# Nanobody substitutions against an RNA-binding protein from Ruminococcus sp.

Target: MKTAVNVSKGLIVRATAGRESGRLFVITETENQYCMIADGKSRKLSSPKRKNPRHLQFTEKCVDLNNMTDRKLKKILSQYSEELT

Starting nanobody (VHH), numbered sequentially: QVQLQESGGGLVQAGGSLRLSCAASGTIRSIPYSGWYRQAPGKERELVASINGIGTTAYADSVKGRFTISRDNAKNTVYLQMNSLKPEDTAVYYCAVYALLRGETLEIYLYWGQGTQVTVSS

Computed backbone of the complex, before any changes:
């Protein structure tokens, strides 16, 4: 039996629609079929945005959210964005 | 619990076509994202194509214009149409499905298929 991987917390995702299209976020939690996403910038960890996951592009990269701060998260996502280019 | 059934691989001559299918079954509420990865011997697994729940796709540069990903939500099935195949496309192809499961927890899980061999001979 292949083990499923829980990606509900820390997965890096990219928005595919709206004013945030193309920007990177992490999933901080899931609620009622929605993801809560944050980037430490416009969507701080204390005030994440609710997003339908069908509108996201997923990655294989997860960030450890333990003791995470908005400043650290912003830096991590910025560094990851540079690696993709 | 989710099960993935992959099919459509095999041996084909260069310039030929194959269509891969990956059907997901089980206690699935929805599949917000899915795709195909491939791995040739001695190489790292790479993303080939992906598609989200609203139909937004992404492709590896090496397959753009030749491969097309699509999905059938009623069947929880994702497809990869592979045209103009080259020997360099030879690899084991894996379906990846990110699923929301039915039940009390609304968590997203990543499931991998067992892989299907695609071999393109010159």
């Amino acid at each position: 039996m292949k083990t499923a991987v829980n990606v509900s917390k820390g997965l890096i995702v990219r928005a595919t629609a709206g004013r945030e299209s193309g920007r990177l976020f992490v999933i901080t939690e899931t609620e009622n079929q929605y993801c809560m996403i944050a980037d430490g910038k416009s969507r701080k960890l204390s005030s994440p945005k609710r997003k339908n996951p069908r509108h996201l592009q997923f990655t294989e990269k997860c960030v450890d959210l333990n003791n995470m701060t908005d400043r650290k998260l912003k830096k991590i996502l910025s560094q990851y964005s540079e690696e993709l280019t | 619990q989710v099960q993935l059934q992959e099919s459509g691989g095999g041996l084909v001559q260069a310039g030929g076509s194959l269509r891969l299918s990956c059907a997901a079954s089980g206690t699935i509420r929805s599949i917000p994202y899915s795709g195909w990865y491939r791995q040739a011997p001695g190489k790292e697994r790479e993303l080939v194509a992906s598609i989200n729940g609203i139909g937004t796709t992404a492709y590896a540069d090496s397959v753009k214009g030749r491969f097309t990903i699509s999905r059938d939500n009623a069947k929880n099935t994702v497809y990869l149409q592979m045209n103009s195949l080259k020997p360099e496309d030879t690899a084991v192809y894996y379906c990846a499905v990110y699923a929301l499961l039915r039940g009390e927890t609304l968590e997203i899980y990543l499931y991998w298929g067992q892989g299907t061999q695609v071999t393109v001979s010159s």

All structures and effects on binding described here are a model's predictions, plausible perhaps, but never measured.

## 1. N52E/Y111I

Binder N52, in CDR2, hydrogen-bonds to target T16 and the backbone of target R54 and L56, while Y111, in CDR3, rests on target A4. The pair is predicted to diminish binding. The pose shifts: I111 still meets A4, but E52 moves to target Q57, and binder G53 loses its backbone bond to R54. Glutamate cannot donate hydrogen bonds as asparagine does, a likely but unisolated cause. The starting sequence remains the working design.

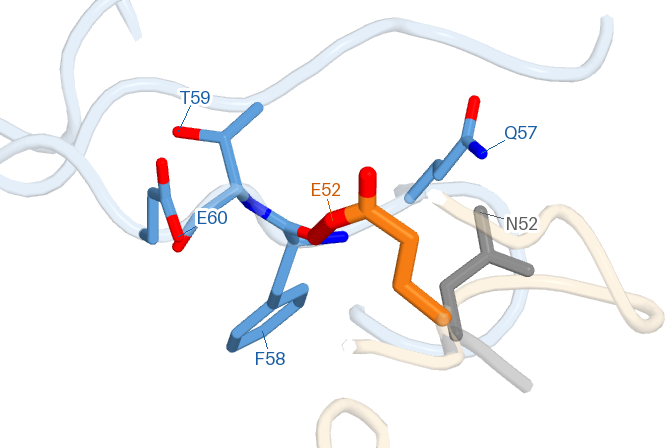
N52E near target Q57, F58, T59 and E60, with the old side chain gray, the new one orange and target residues blue. The close-ups each come from a single predicted structure, whose polar contacts are dashed; the text goes by what most predictions agree on, which may be fewer bonds.

## 2. E104G

E104, in CDR3, has no lasting contact with the target. Replacing it is predicted to be harmless, with no clear gain. G104 is equally detached, which probably explains the indifference, although binder R29 leaves target Q33. The substitution is not kept.

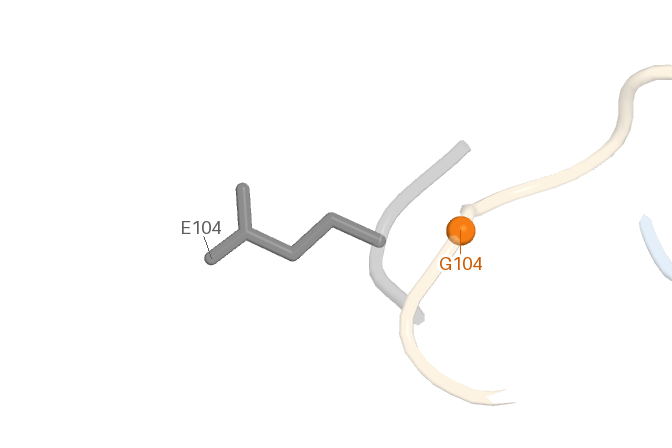
E104G, with no target residue near enough to draw.

## 3. I54G

Binder I54, in CDR2, lies against R54 and H55 in a target helix and shares a backbone hydrogen bond with R54. Glycine here is computed to be unfavorable. It makes no stable contact, and neighboring N52, G53 and T56 each lose an interaction. The isoleucine side chain probably steadies the whole loop against the helix, and it stays.

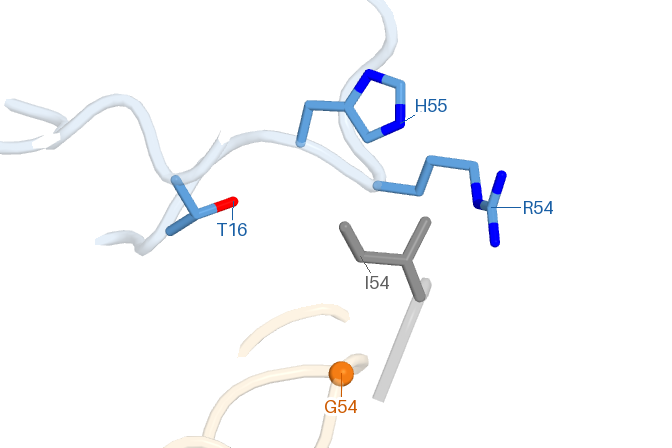
I54G beside target T16, R54 and H55.

## 4. G53L

The adjacent binder residue, G53, also forms a backbone hydrogen bond with target R54. The predicted effect of leucine is strongly negative. L53 does not engage the target, and binder N52 loses its hold on R54 too. This turn may need the close approach or unusual backbone angles that glycine allows, so G53 is retained.

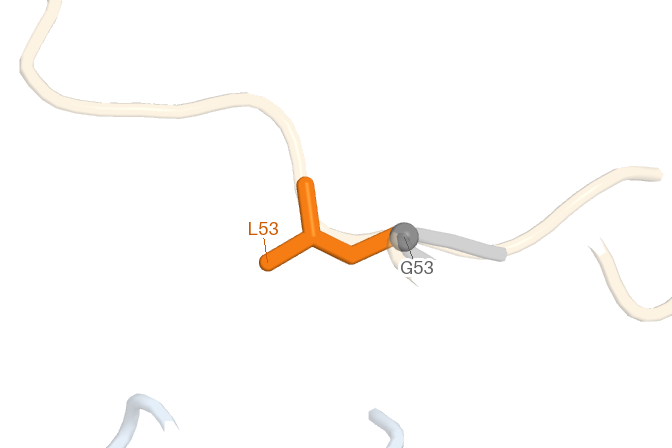
G53L, with no target residue within drawing range.

## 5. Y98V/Y111E

Y98, in CDR3, covers target V7, L11 and F58 and hydrogen-bonds to the backbone of target T59; binder Y111 touches target A4. Together the substitutions are predicted to be very harmful, and the model cannot place the binder reliably. Valine probably leaves the hydrophobic patch underfilled, though a charge beside A4 could also contribute. Neither is kept.

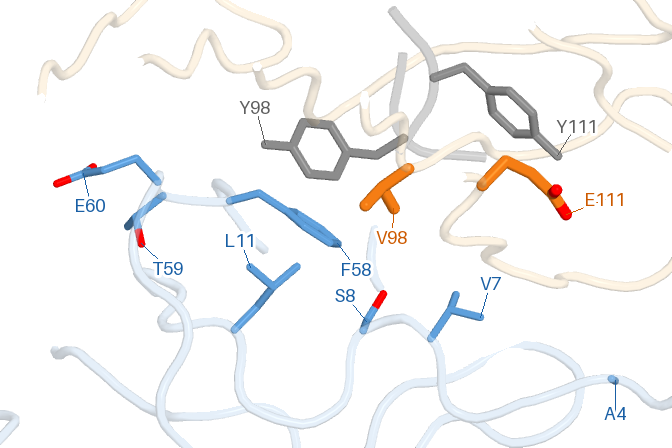
Y98V/Y111E with target A4, V7, L11, F58 and T59.

## 6. Y33F/L110R

Y33, in CDR1, sits against target Q57 and F58, and L110, in CDR3, pairs its backbone with target V5. This combination is predicted to boost binding and enters the working design. F33 keeps the same partners without a hydroxyl. R110 preserves the backbone pairing, leans on target V7 and hydrogen-bonds to the backbone of target E60. Arginine's long stem and polar tip plausibly suit that mixed surface, but neither substitution is tested alone.

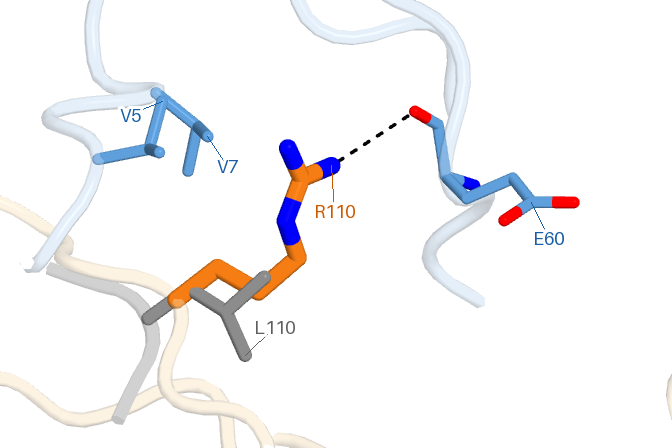
L110R among target V5, V7 and E60.

## 7. E104G

In the updated working design, binder E104 still has no stable target partner. Glycine is again computed to be neutral. It forms no contact either, suggesting that this side chain matters little, and E104 stays for now.

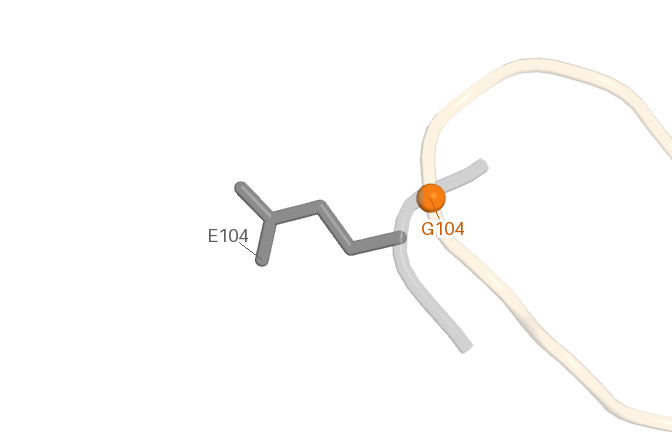
E104G, with no target residue close enough to show.

## 8. L100S/E104G/L106V

Within CDR3, L100 grazes target P53, E104 is free of the target, and L106 touches target N32 while its backbone bonds to target T30. The predicted effect is positive, and all three substitutions are carried forward.

S100 and G104 make no persistent contact, and V106 keeps the leucine's interactions. Nearby, binder I108 gains target P53 and binder Y109 gains target V5. Valine's preference for an extended backbone may help seat the loop. Since E104G alone changes little, the other two are likelier contributors, but they cannot be separated.

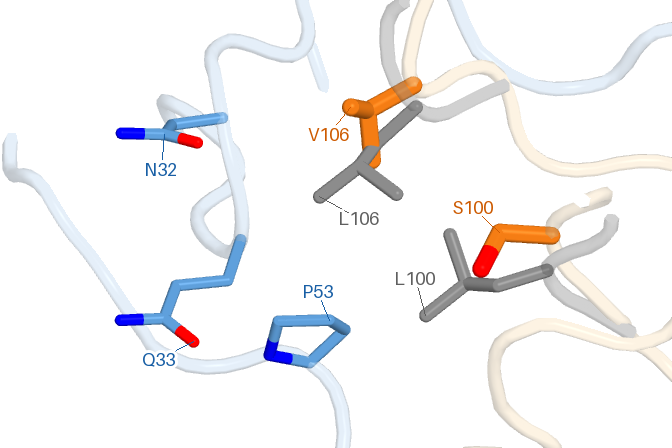
L106V and L100S near target N32, Q33 and P53.

## 9. F33Y/V106L/R110Y

Binder F33 contacts target Q57 and F58, V106 contacts target T30 and N32, and R110 spans target V5, V7 and E60. The three substitutions are predicted to diminish binding sharply, leaving no dependable pose, and are discarded. Two restore residues that the starting design accommodates, so suspicion falls on Y110, whose rigid ring may not reproduce arginine's reach. The reversions could add to the loss.

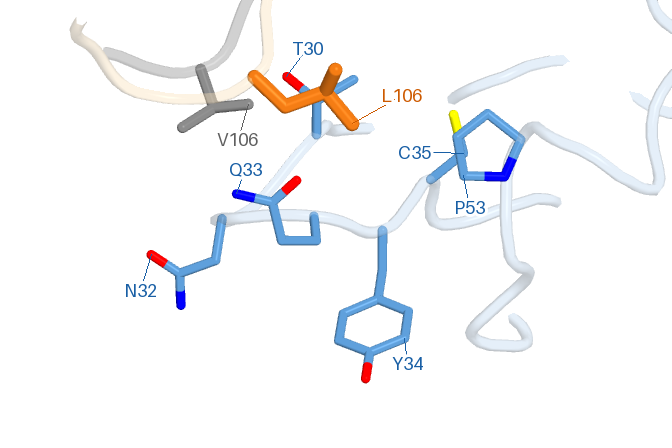
V106L with target T30, N32, Q33 and P53.

## 10. I108A

I108, in CDR3, nestles among target V7, T30, P53 and F58, and its backbone hydrogen-bonds to target V7 and S8. Alanine is computed to be highly unfavorable. The binder adopts a different pose, with A108 bonded to target Q57 and F58 instead. A methyl group is probably too small to anchor CDR3 in the original hollow, so I108 stays.

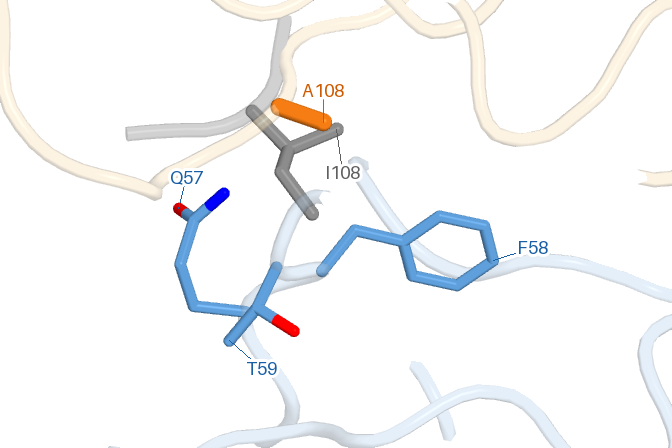
I108A beside target Q57, F58 and T59.

## 11. F33Y/I108L/R110L

Binder F33 lies on target Q57 and F58, I108 fills the hollow between target V7 and F58, and R110 reaches from target V5 to E60. The predicted effect is severely negative, with no trustworthy placement, and the working design stands. Reversing trial 6 presumably forfeits its gain, while leucine's different branching may fit the hollow less well. Their shares are unknown.

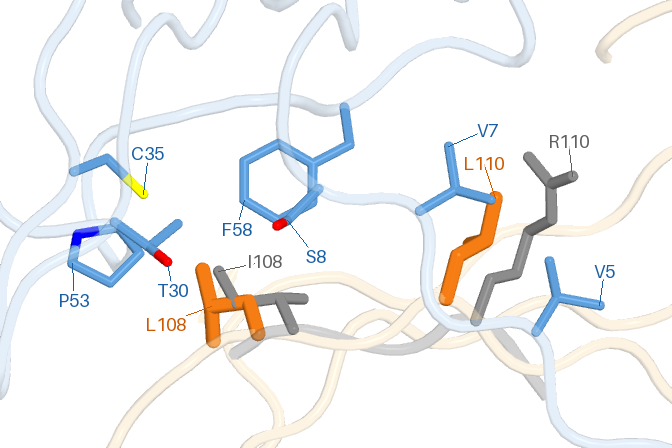
I108L/R110L with target V5, V7, S8, T30 and F58.

## 12. G53D/T56L/I108T

In CDR2, G53 bonds to the backbone of target R54 and T56 touches target T16; in CDR3, I108 occupies the hollow by target F58. This set is predicted to be very harmful and is dropped. The pose is too uncertain to read contacts from. Losing glycine at the turn and putting a smaller, polar residue in the hollow are both plausible causes.

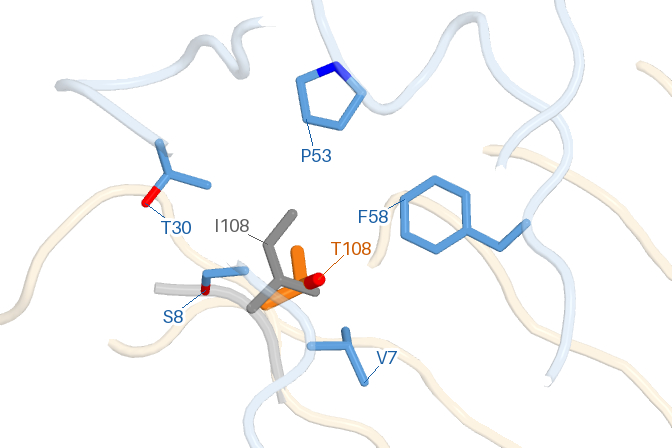
I108T with target V7, S8, T30, P53 and F58.

## 13. P32F/S50I/I54L

P32, in CDR1, meets target P53, R54 and F58. In CDR2, S50 only brushes target Q57, and I54 rests on target R54 and H55. The combination is computed to be strongly unfavorable, and no reliable complex emerges. Extra bulk at 32 or 50, or the altered shape at 54, might disturb the fit around the helix, but none can be singled out. None is kept.

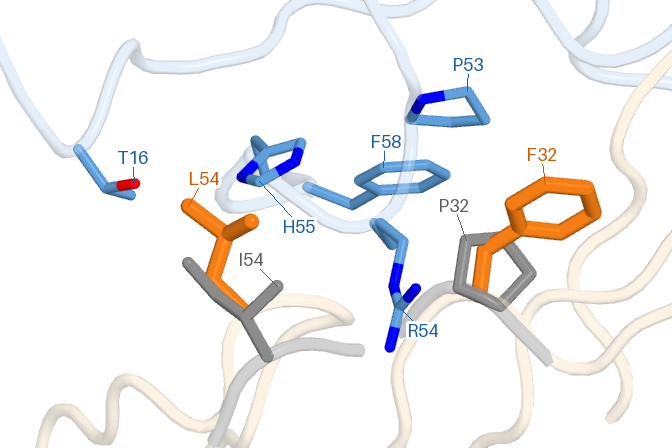
P32F and I54L around target P53, R54, H55 and F58.

## 14. P32L

Binder P32, against target P53, R54 and F58, now changes alone. Leucine is predicted to be helpful and joins the working design. It keeps the same partners, while binder I108 loses target P53, Y109 loses target V5, and framework R71 comes near the like-charged target R54. These contacts do not explain the gain. Leucine may fill the space better than proline, or let CDR1 relax.

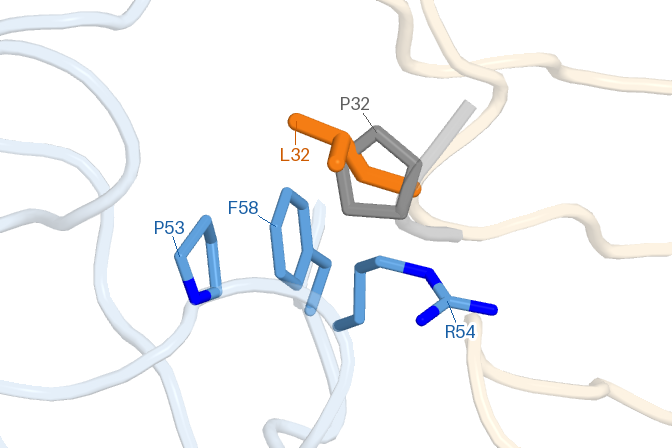
P32L against target P53, R54 and F58.

## 15. G53T/I54K/Y109R

Binder G53 and I54 grip target R54 through their backbones, with I54 also touching target H55, while Y109 in CDR3 covers target A4 and N6. The substitutions are predicted to diminish binding greatly and are not adopted. The model settles on no clear pose. Losing G53 could be enough, given trial 4, and lysine beside target R54 may add repulsion.

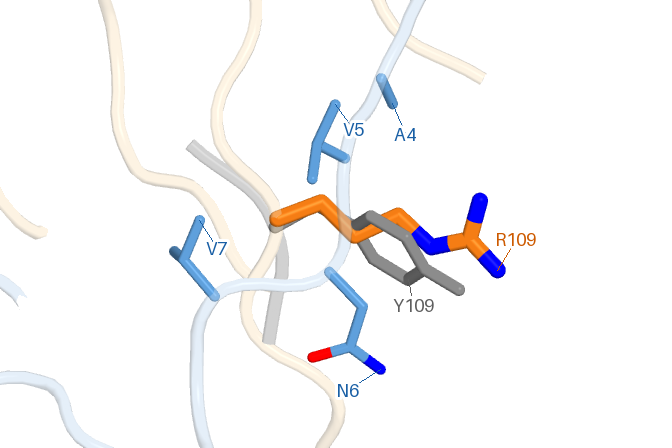
Y109R alongside target A4, V5, N6 and V7.

## 16. S30V/G53V/I108M

S30, in CDR1, has only a glancing contact with target R54. Binder G53 hydrogen-bonds to that residue, and I108 sits among target V7, T30 and F58. Here the predicted effect is strongly negative, the binder's position is unresolved, and the working design is unchanged. A branched side chain at 53 is a likely culprit, so the trial says little about V30 or M108 individually.

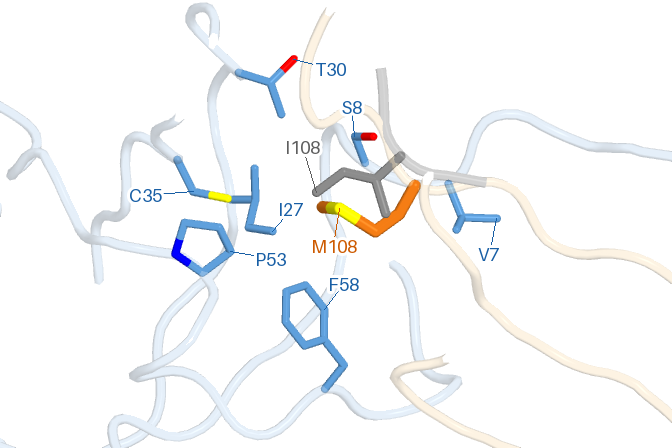
I108M among target V7, I27, T30, P53 and F58.

## 17. N52Q

In the working design, binder N52 hydrogen-bonds to the backbone of target R54. Lengthening it by one methylene is computed to be highly unfavorable. Q52 turns to target Q57 and the backbone of F58, and binder L32 and G53 lose contacts with R54. Glutamate also moves to Q57 in trial 1, which suggests that length matters even when the amide is preserved. N52 stays.

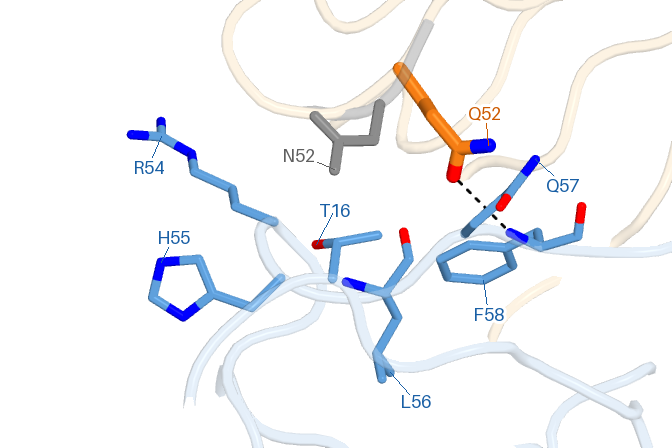
N52Q with target T16, R54, L56, Q57 and F58.

## 18. Y98F/V106L/I108L

Binder Y98 covers target V7, L11 and F58 and bonds to target T59. V106 lies along target T30, E31 and N32, and I108 touches target V7, T30 and F58. These conservative substitutions are predicted to be harmful and are set aside.

F98 keeps the hydrophobic contacts but lacks the hydroxyl for T59. Both leucines retain their backbone bonds, yet L106 packs only against N32 and L108 no longer packs against V7. Several small losses probably add up.

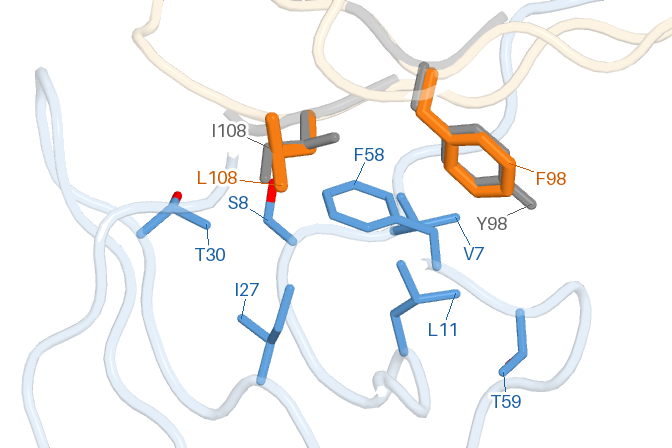
I108L and Y98F with target V7, L11, T30, F58 and T59.

## 19. Y98I

Binder Y98, with its ring on target V7, L11 and F58 and its hydrogen bond to T59, is replaced by itself. Isoleucine is predicted to diminish binding and is not kept. It reaches only L11, the pose shifts, and binder L32 leaves target P53 and R54. Hydrophobicity alone seems insufficient: the site appears to need tyrosine's breadth and probably its hydroxyl.

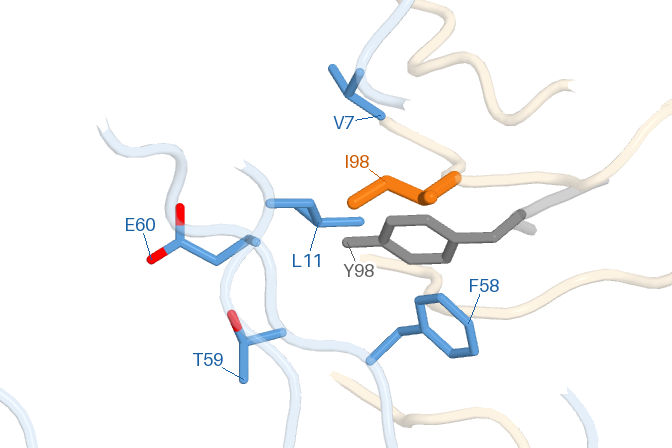
Y98I near target V7, L11, F58, T59 and E60.

## What the target wants

The best design carries P32L/Y33F/L100S/E104G/L106V/L110R. It has a confidently modelled interface and is predicted to bind far better than the starting nanobody.

Final design: QVQLQESGGGLVQAGGSLRLSCAASGTIRSILFSGWYRQAPGKERELVASINGIGTTAYADSVKGRFTISRDNAKNTVYLQMNSLKPEDTAVYYCAVYASLRGGTVEIYRYWGQGTQVTVSS

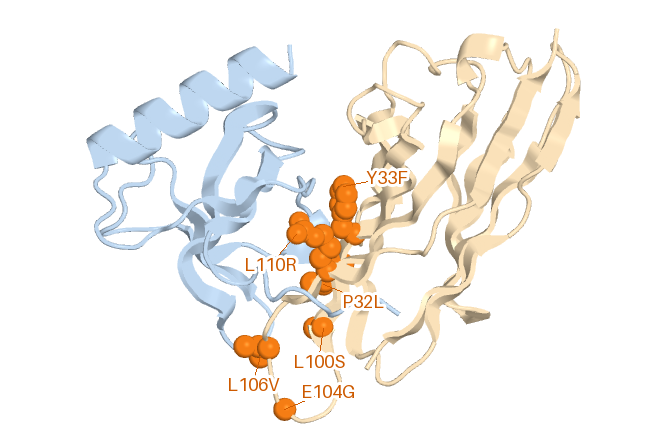
The final complex, with the target pale blue, the binder pale orange and side chains that differ from the start as orange spheres.

The predictions favor a CDR3 that pairs its backbone with target V5 and V7 while covering the hydrophobic surface around V7, L11 and F58. Binder Y98 supplies a broad ring and a hydrogen bond to target T59, and I108 supplies a branched anchor. Shrinking either is predicted to cost binding.

At the target's P53–H55 helix, the predictions favor a short amide at binder 52, glycine at 53, isoleucine at 54 and leucine over proline at 32. A longer residue at 52, any side chain at 53 and a missing one at 54 are best avoided.

Binder F33 beside target F58, V106 along target T30, R110 reaching target E60 and the noncontacting S100 are favored too, though only as parts of combinations. Position 104 appears to accept glutamate or glycine equally.